# Designing a minibinder for a Uma2 family endonuclease

The target is a Uma2 family endonuclease from Aquificota.

Target sequence: MQVKTKLTAEEFFGIYPEESRIELIEGEVYEMPAPSVNHQRVLFYLSRSIHEHLSASKVKGEVFIAPVDVVFSEEIVLQPDIVYLSDLSKVKDRIYGVPDLVVEVASPSTLKRDITDKMKIYEKYGVKEYWIVFPSEKTILVYQLTENGYELFSSAIEKGKVRSKILEGFEINLEEVFGGL

Starting binder: MEVTEELLASLVEKAKKSKKSPREVMEKVLDQLGKFDDETFYKVFRTMVRIGRRFGVSNPDILFFVFDDVLEEAPTEESFKEYIKDFEEFLKQ

Computed backbone of the complex, before any changes:
Amino acid sequence: MQVKTKLTAEEFFGIYPEESRIELIEGEVYEMPAPSVNHQRVLFYLSRSIHEHLSASKVKGEVFIAPVDVVFSEEIVLQPDIVYLSDLSKVKDRIYGVPDLVVEVASPSTLKRDITDKMKIYEKYGVKEYWIVFPSEKTILVYQLTENGYELFSSAIEKGKVRSKILEGFEINLEEVFGGL
Amino acid sequence: MEVTEELLASLVEKAKKSKKSPREVMEKVLDQLGKFDDETFYKVFRTMVRIGRRFGVSNPDILFFVFDDVLEEAPTEESFKEYIKDFEEFLKQ
Repeated sequence: MQVKTKLTAEEFFGIYPEESRIELIEGEVYEMPAPSVNHQRVLFYLSRSIHEHLSASKVKGEVFIAPVDVVFSEEIVLQPDIVYLSDLSKVKDRIYGVPDLVVEVASPSTLKRDITDKMKIYEKYGVKEYWIVFPSEKTILVYQLTENGYELFSSAIEKGKVRSKILEGFEINLEEVFGGL
Repeated sequence: MEVTEELLASLVEKAKKSKKSPREVMEKVLDQLGKFDDETFYKVFRTMVRIGRRFGVSNPDILFFVFDDVLEEAPTEESFKEYIKDFEEFLKQ
């Protein structure tokens, strides 16, 4: 199906059904692949852990999982796998504004976009913490936004723990994320 | 390039001692790899992780330095794919 070269977010929402698995990046439309069962498991295990941490601690905010539209600008609408926001005024029928934390659970077909285009977008718009979760290699990379851009804050390969800076006190063992795969 | 334990160890040690900016090297490497197809990009990143696991290096900044050196020697997608193939074959051992 041919569409205009560049779309605004308003045009994008008017053309595509609300339940669509698509993203708008710099006015261009990209289709999201259906996630695997293991992608769903990782998404569930990690999001549950984040939710439990928020419930047990004084960290305010809410966690959401894909699919949910996050409107970064008139030309950028993404559906990150997991988002955390402390400012719930951004939450309407969609999320309008920049999340504090984003998680992408990468697959072979999405990895390049997750660590190139999307990483640059999250950095540019000020997402404070970005997790790239790589189930096929049992790896988690946690980037923190600094004045110099994203810098690696926490990482682990196959075993060990990673931790969040903005979710004070949150850490998770890789076995909790990948052990059931 | 003949991939050996000694070669990889030397590349990792060189990377650990680098004075280059990790962010600048990461941007350079990702810009170059971003021109490759999705499958090749995935294989490179998987290879980086596996090298890190073998040498006890979890910091991808160090591994970007390794691949910056490889890209200098093999700057085309075709030539770089040959190096990645050799790396993957060795890492199976």

All structures here are computed, and every statement about binding reflects a prediction rather than a measurement.

## Helices 3 and 4

What does R50L do to the starting design, our first reference? Arg50, on binder helix 3, forms a salt bridge with the target's Glu137 (residues numbered above 100 always belong to the target). Predicted affinity is much lower. Leucine finds no lasting partner, and the binder's Arg53 also loses its bridge to Glu137, suggesting that this acidic loop needs positive charge opposite it.

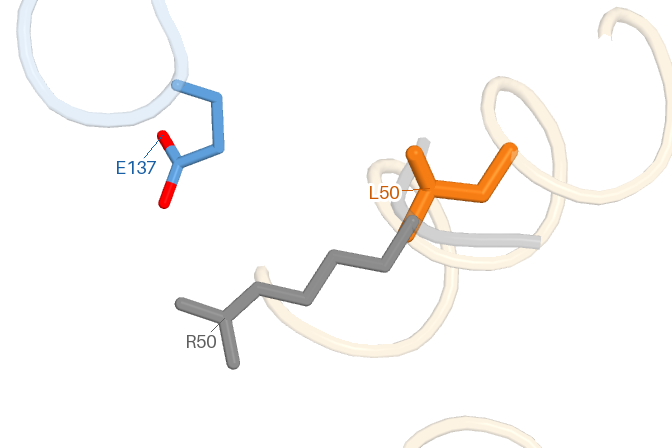
R50L beside the target's Glu137, with the old side chain gray, the new one orange and target residues blue. Dashes in these pictures mark polar contacts in a single prediction; only those that persist from model to model count as bonds in the text.

Does D61N matter, given that Asp61 on helix 4 has no regular contact with the target? The edit is predicted to be beneficial, and this variant becomes the reference. Asn61 only grazes Leu152. Removing a charge beside a hydrophobic residue may help, though the contacts explain little.

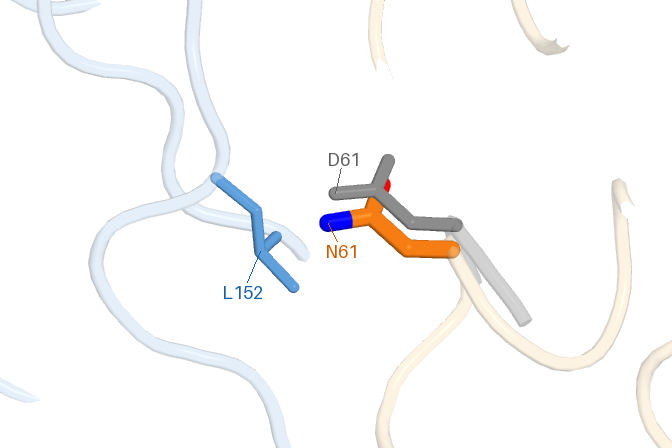
D61N near the target's Leu152.

How does F41D + F45L fare? On helix 3, Phe41 rests against Leu111, Lys112, Ile115 and Thr116, while Phe45 meets Leu111, Ile115 and Phe134. The variant ranks far worse, and the complex cannot be modelled with confidence. Losing both rings and putting a charge against a largely nonpolar surface is the likely cause, but the two edits cannot be separated.

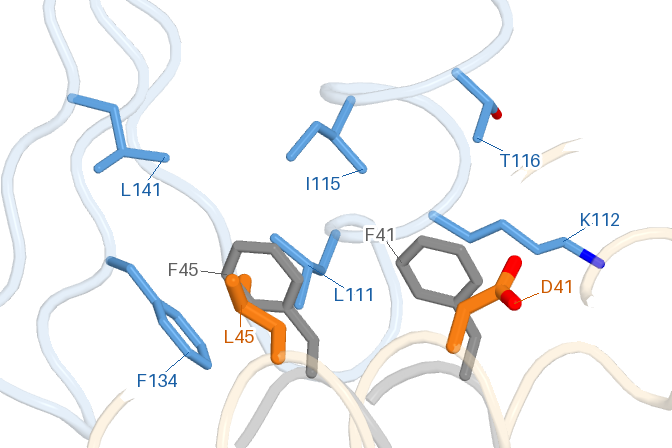
F41D + F45L laid onto the earlier pose, with the target's Leu111, Ile115 and Phe134.

## The face around Ile115 and Met119

What about S21N + M26R? Ser21 sits in a loop with no steady partner, and Met26 on helix 2 lies against Met119 and Tyr143. Predicted affinity is higher, so both edits join D61N in the reference. Asn21 still has no partner, while Arg26 keeps the packing and adds a hydrogen bond to the Tyr150 backbone. That bond is a plausible source of the gain, although neither edit is tested alone.

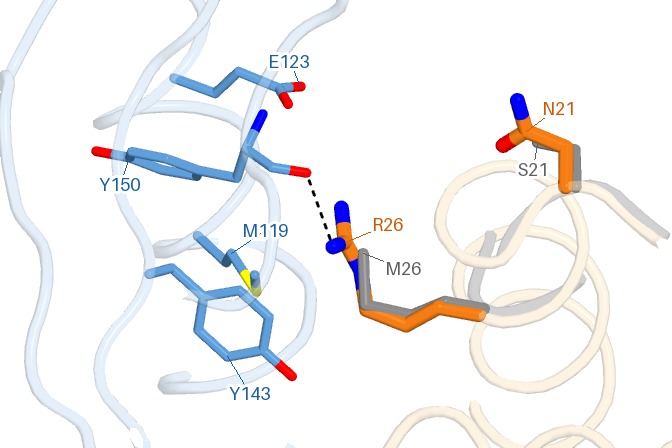
S21N + M26R, with the target's Met119, Glu123, Tyr143 and Tyr150.

How does F41V affect the spot where Phe41 spans Leu111, Lys112, Ile115 and Thr116? It is computed to be unfavorable. Valine reaches only Lys112, and the nearby Asp38 loses its salt bridge to that lysine. A small hydrophobic side chain apparently cannot cover this patch.

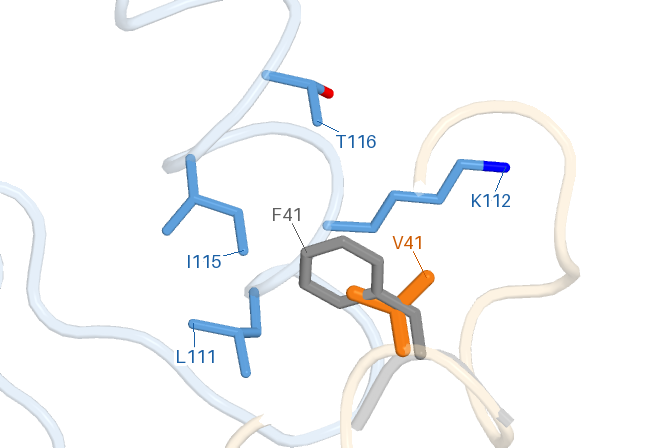
F41V opposite the target's Leu111, Lys112, Ile115 and Thr116.

And F41V + V49S, which replaces the same ring along with Val49, a helix 3 neighbor of Ile157? This also ranks worse than the reference. Val41 again touches only Lys112, while Ser49 leaves Ile157 to lean on Glu137 and hydrogen-bond to Thr139. The new bond evidently does not make up for the missing ring.

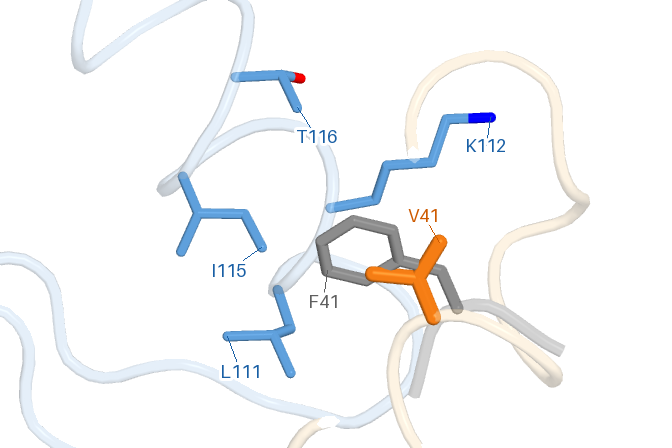
The F41V edit of this pair, with the target's Leu111, Lys112, Ile115 and Thr116.

What happens with R26K, where arginine touches Met119 and Tyr143 and bonds to the Tyr150 backbone? Predicted affinity drops sharply. Lysine retains only the Tyr143 contact. Since the charge is unchanged, the site probably depends on arginine's reach and its flat, hydrogen-bonding tip.

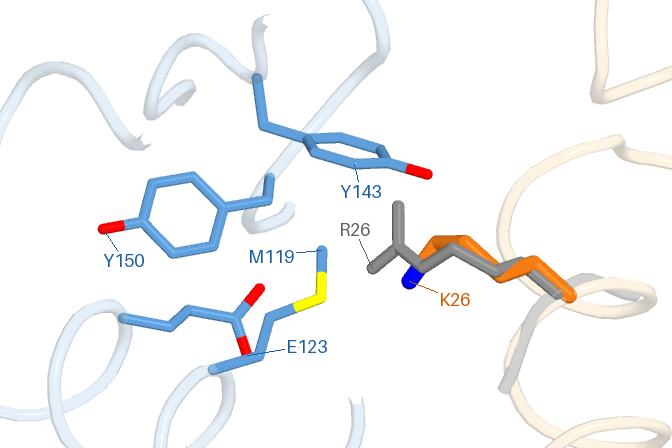
R26K among the target's Met119, Glu123, Tyr143 and Tyr150.

## The loops and the flanking charges

What comes of D37S + P60F? The loop residue Asp37 just brushes Lys112, and Pro60 on helix 4 sits against Leu141 and Leu152. The pair is predicted to be neutral, and the reference stays. Ser37 remains marginal. Phe60 keeps Leu141, exchanges Leu152 for Ile157 and makes a backbone hydrogen bond to Ser155, which looks like an even trade.

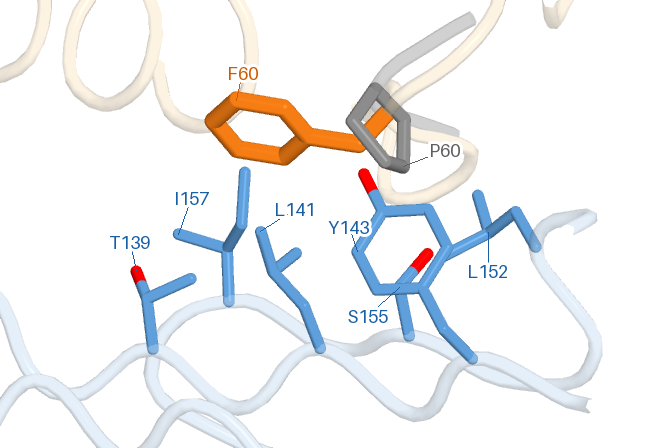
P60F with the target's Leu141, Leu152, Ser155 and Ile157.

Does E27K make a difference on helix 2, where Glu27 lies close to the like-charged Glu123? It ranks about the same and is not kept. Lys27 bridges to Glu123, but the binder's Arg23 loses its own bridge there, so one pairing seems simply to replace another.

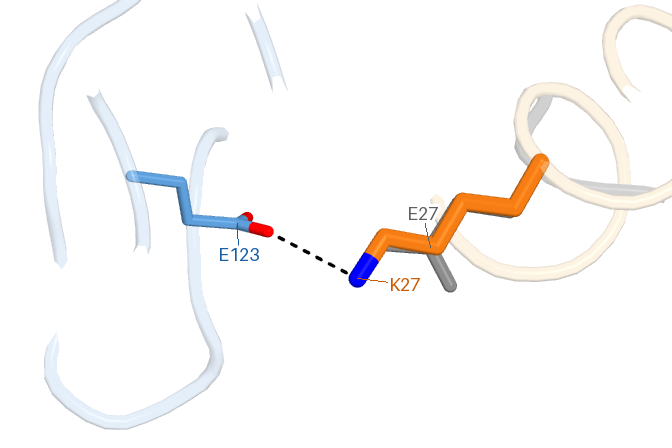
E27K facing the target's Glu123.

What does D38G do early in helix 3, where Asp38 pairs with Lys112? It is predicted to be harmless, though with no gain to carry forward. Glycine barely reaches Pro108 and Lys112. The lost salt bridge apparently contributes little, perhaps because water competes for both charges.

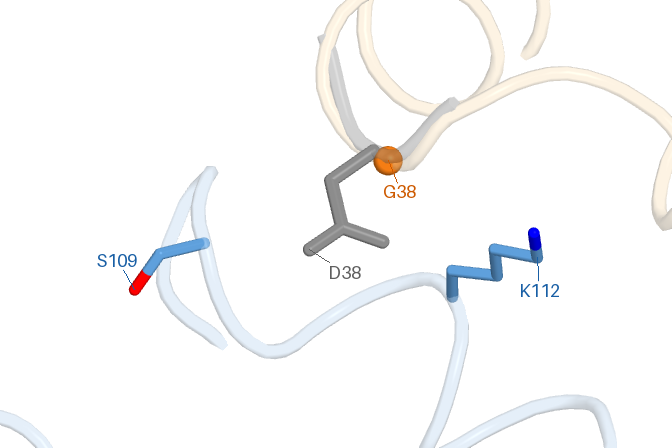
D38G near the target's Ser109 and Lys112.

How about R23L on helix 2? Arg23 bridges to Glu123, hydrogen-bonds to the Asn148 backbone and rests on Asn148 and Gly149. The edit is computed to be strongly unfavorable. Leucine only skims Asn148, and although Arg26 picks up Glu123, the binder's Ser58 loses its hold on Ser155 and Ala156. Arg23 probably anchors this edge by tying a target helix to a loop.

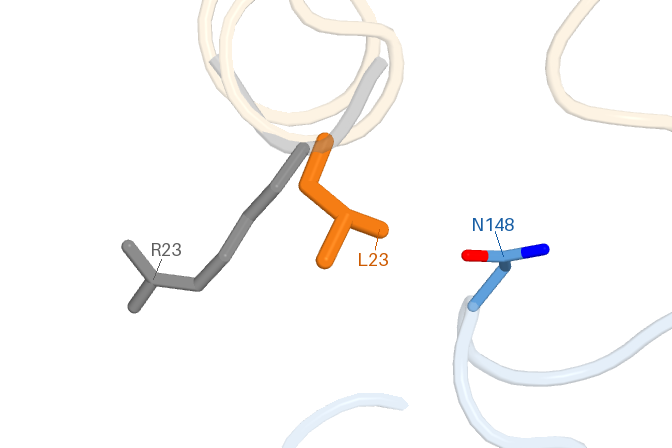
R23L near the target's Asn148, with the old binder laid onto the new pose.

## Around Glu137 and the target's strands

Where does Y42R + R53L lead? On helix 3, Tyr42 contacts Pro108 and Phe134 and hydrogen-bonds to Ser136, while Arg53 bridges to Glu137 and Glu158 and bonds to the Glu137 backbone. The variant ranks far worse. Arg42 keeps only Pro108, Leu53 makes only packing contacts with Ile157 and Glu158, and Arg50 loses its salt bridge. The dismantled charge network is a likely reason, but the missing tyrosine could matter too.

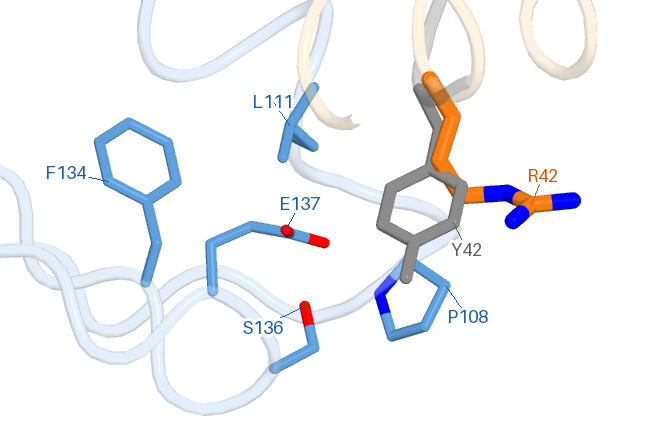
Y42R with the target's Pro108, Phe134, Ser136 and Glu137.

What is the effect of L63F on helix 4, where Leu63 hardly reaches Ile157? Predicted affinity is far lower. The ring does settle against Ile157, but Arg53 stops packing against Glu158 and Asn61 leaves Leu152. The added bulk may displace its neighbors, though these small changes do not fully explain so large a loss.

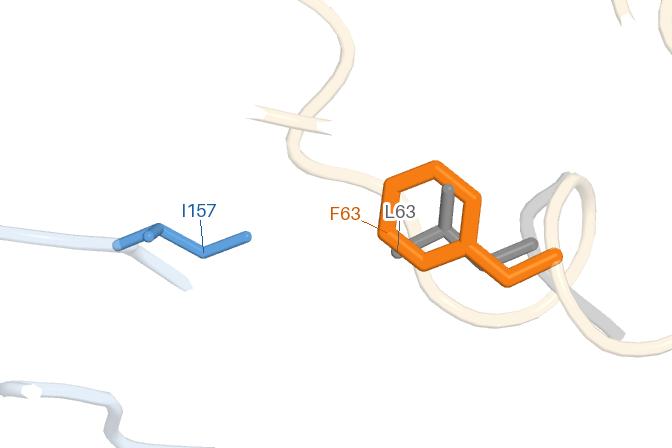
L63F beside the target's Ile157.

How does R26L + F64N compare? Arg26 engages Met119, Tyr143 and the Tyr150 backbone, while Phe64 on helix 4 lightly touches Tyr143. The pair is predicted to be highly deleterious. Leu26 only grazes Met119 and Tyr143, and Asn64 has no steady partner. This fits the need for reach suggested by R26K, although the edit at 64 may contribute.

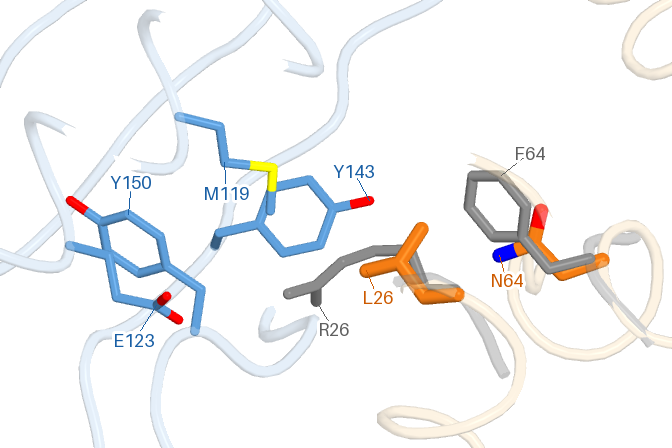
R26L + F64N with the target's Met119, Glu123, Tyr143 and Tyr150.

## Along helix 3 and the loop beyond it

What if D38N replaces the aspartate that pairs with Lys112? Predicted affinity is essentially unchanged, and the reference stands. Asn38 hydrogen-bonds to the Ser109 backbone instead. As with glycine, the salt bridge looks dispensable.

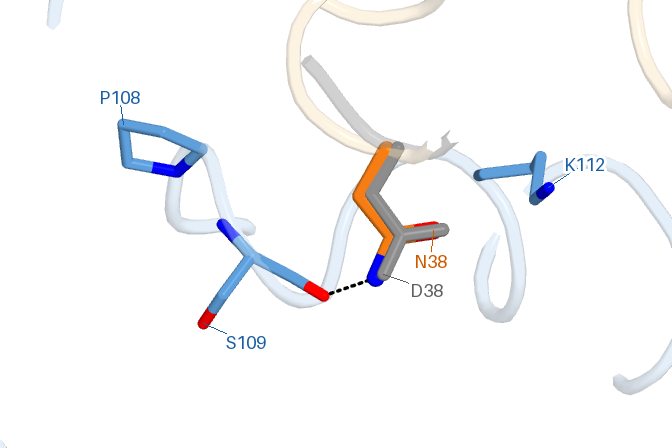
D38N near the target's Pro108, Ser109 and Lys112.

What follows from F45G + S58D? Phe45 covers Leu111, Ile115 and Phe134, while the loop residue Ser58 touches Ala156 and bonds through its backbone to Ser155. The combination is predicted to be harmful. Gly45 is left with a faint contact to Phe134, and Asp58 keeps the backbone bond but loses Ala156. The gap left by the ring is the likelier cause, though neither edit is isolated.

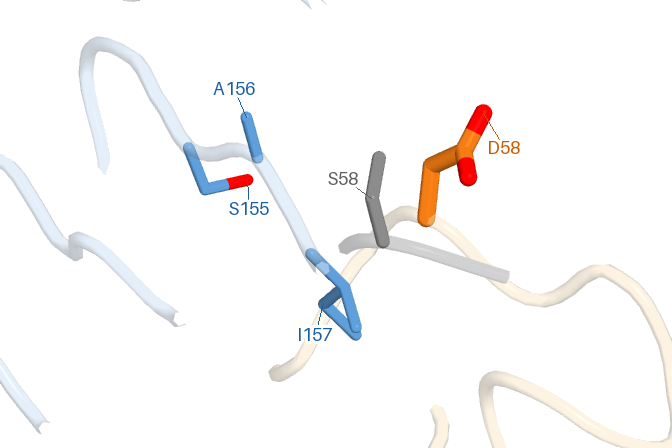
S58D beside the target's Ser155, Ala156 and Ile157.

What does R53Y alone do, given that Arg53 engages both Glu137 and Glu158? It ranks much worse. Tyrosine lies against Ile157 and holds neither glutamate, and Ser58 loses its contacts as well. As the leucine variant suggested, nonpolar packing seems a poor substitute for charge here.

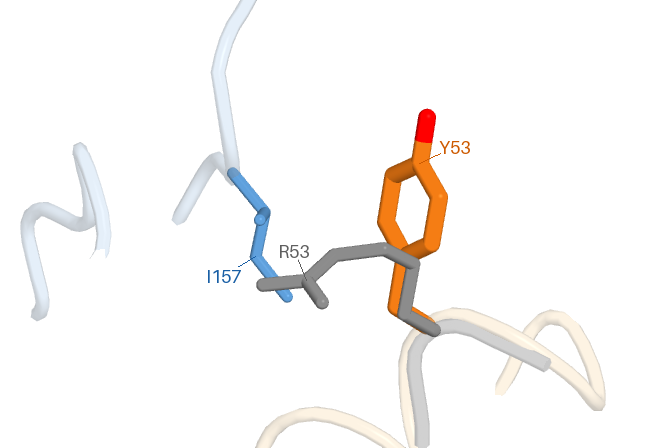
R53Y near the target's Ile157, with the old binder laid onto the new pose.

How does R46Y + P60I turn out? Arg46 on helix 3 leans on Glu137, and Pro60 on Leu141 and Leu152. Predicted affinity is lower. The binder shifts: Tyr46 contacts Phe134, Glu137 and Thr139, hydrogen-bonding to the last, while Ile60 moves to Met119 and Tyr143 and pairs its backbone with that of Tyr150. Arg23 loses the Asn148 and Gly149 loop, which may outweigh these gains.

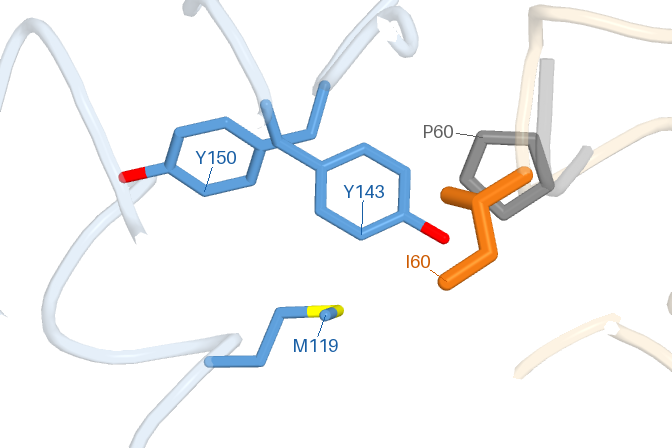
P60I with the target's Met119, Tyr143 and Tyr150, the old binder laid onto the new pose.

## The whole interface

The best design carries S21N + M26R + D61N. It ranks far better than the start, and its interface is modelled with confidence.

Final binder: MEVTEELLASLVEKAKKSKKNPREVREKVLDQLGKFDDETFYKVFRTMVRIGRRFGVSNPNILFFVFDDVLEEAPTEESFKEYIKDFEEFLKQ

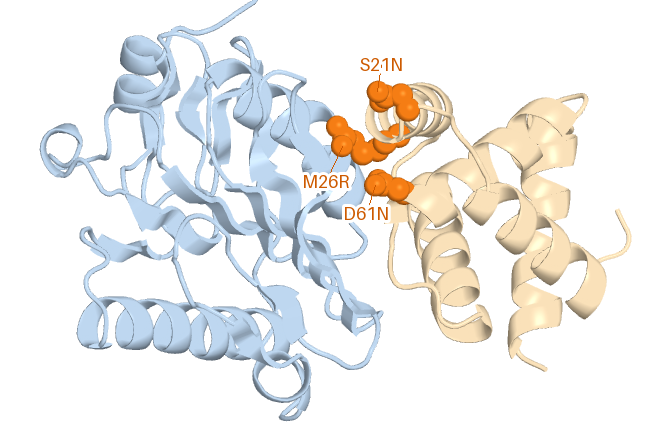
The final complex, with the target pale blue, the binder pale orange and the changed side chains as orange spheres.

The predictions favor a hydrophobic center flanked by arginines. In the center, binder position 41 needs a large side chain such as phenylalanine to cover the target's Leu111 and Ile115, and Phe45 probably plays a similar role. On one flank, Arg23 holds Glu123 and the Asn148 loop, while Arg26 reaches past Met119 and Tyr143 to the Tyr150 backbone. On the other, Arg50 pairs with Glu137, and Arg53 with both Glu137 and Glu158. Near Leu152, position 61 is predicted to do better with asparagine than aspartate.

Positions 27 and 38 appear tolerant. The changes to avoid, by these predictions, are shrinking the central rings, trading those four arginines for nonpolar residues, using lysine at 26 and adding bulk at 63.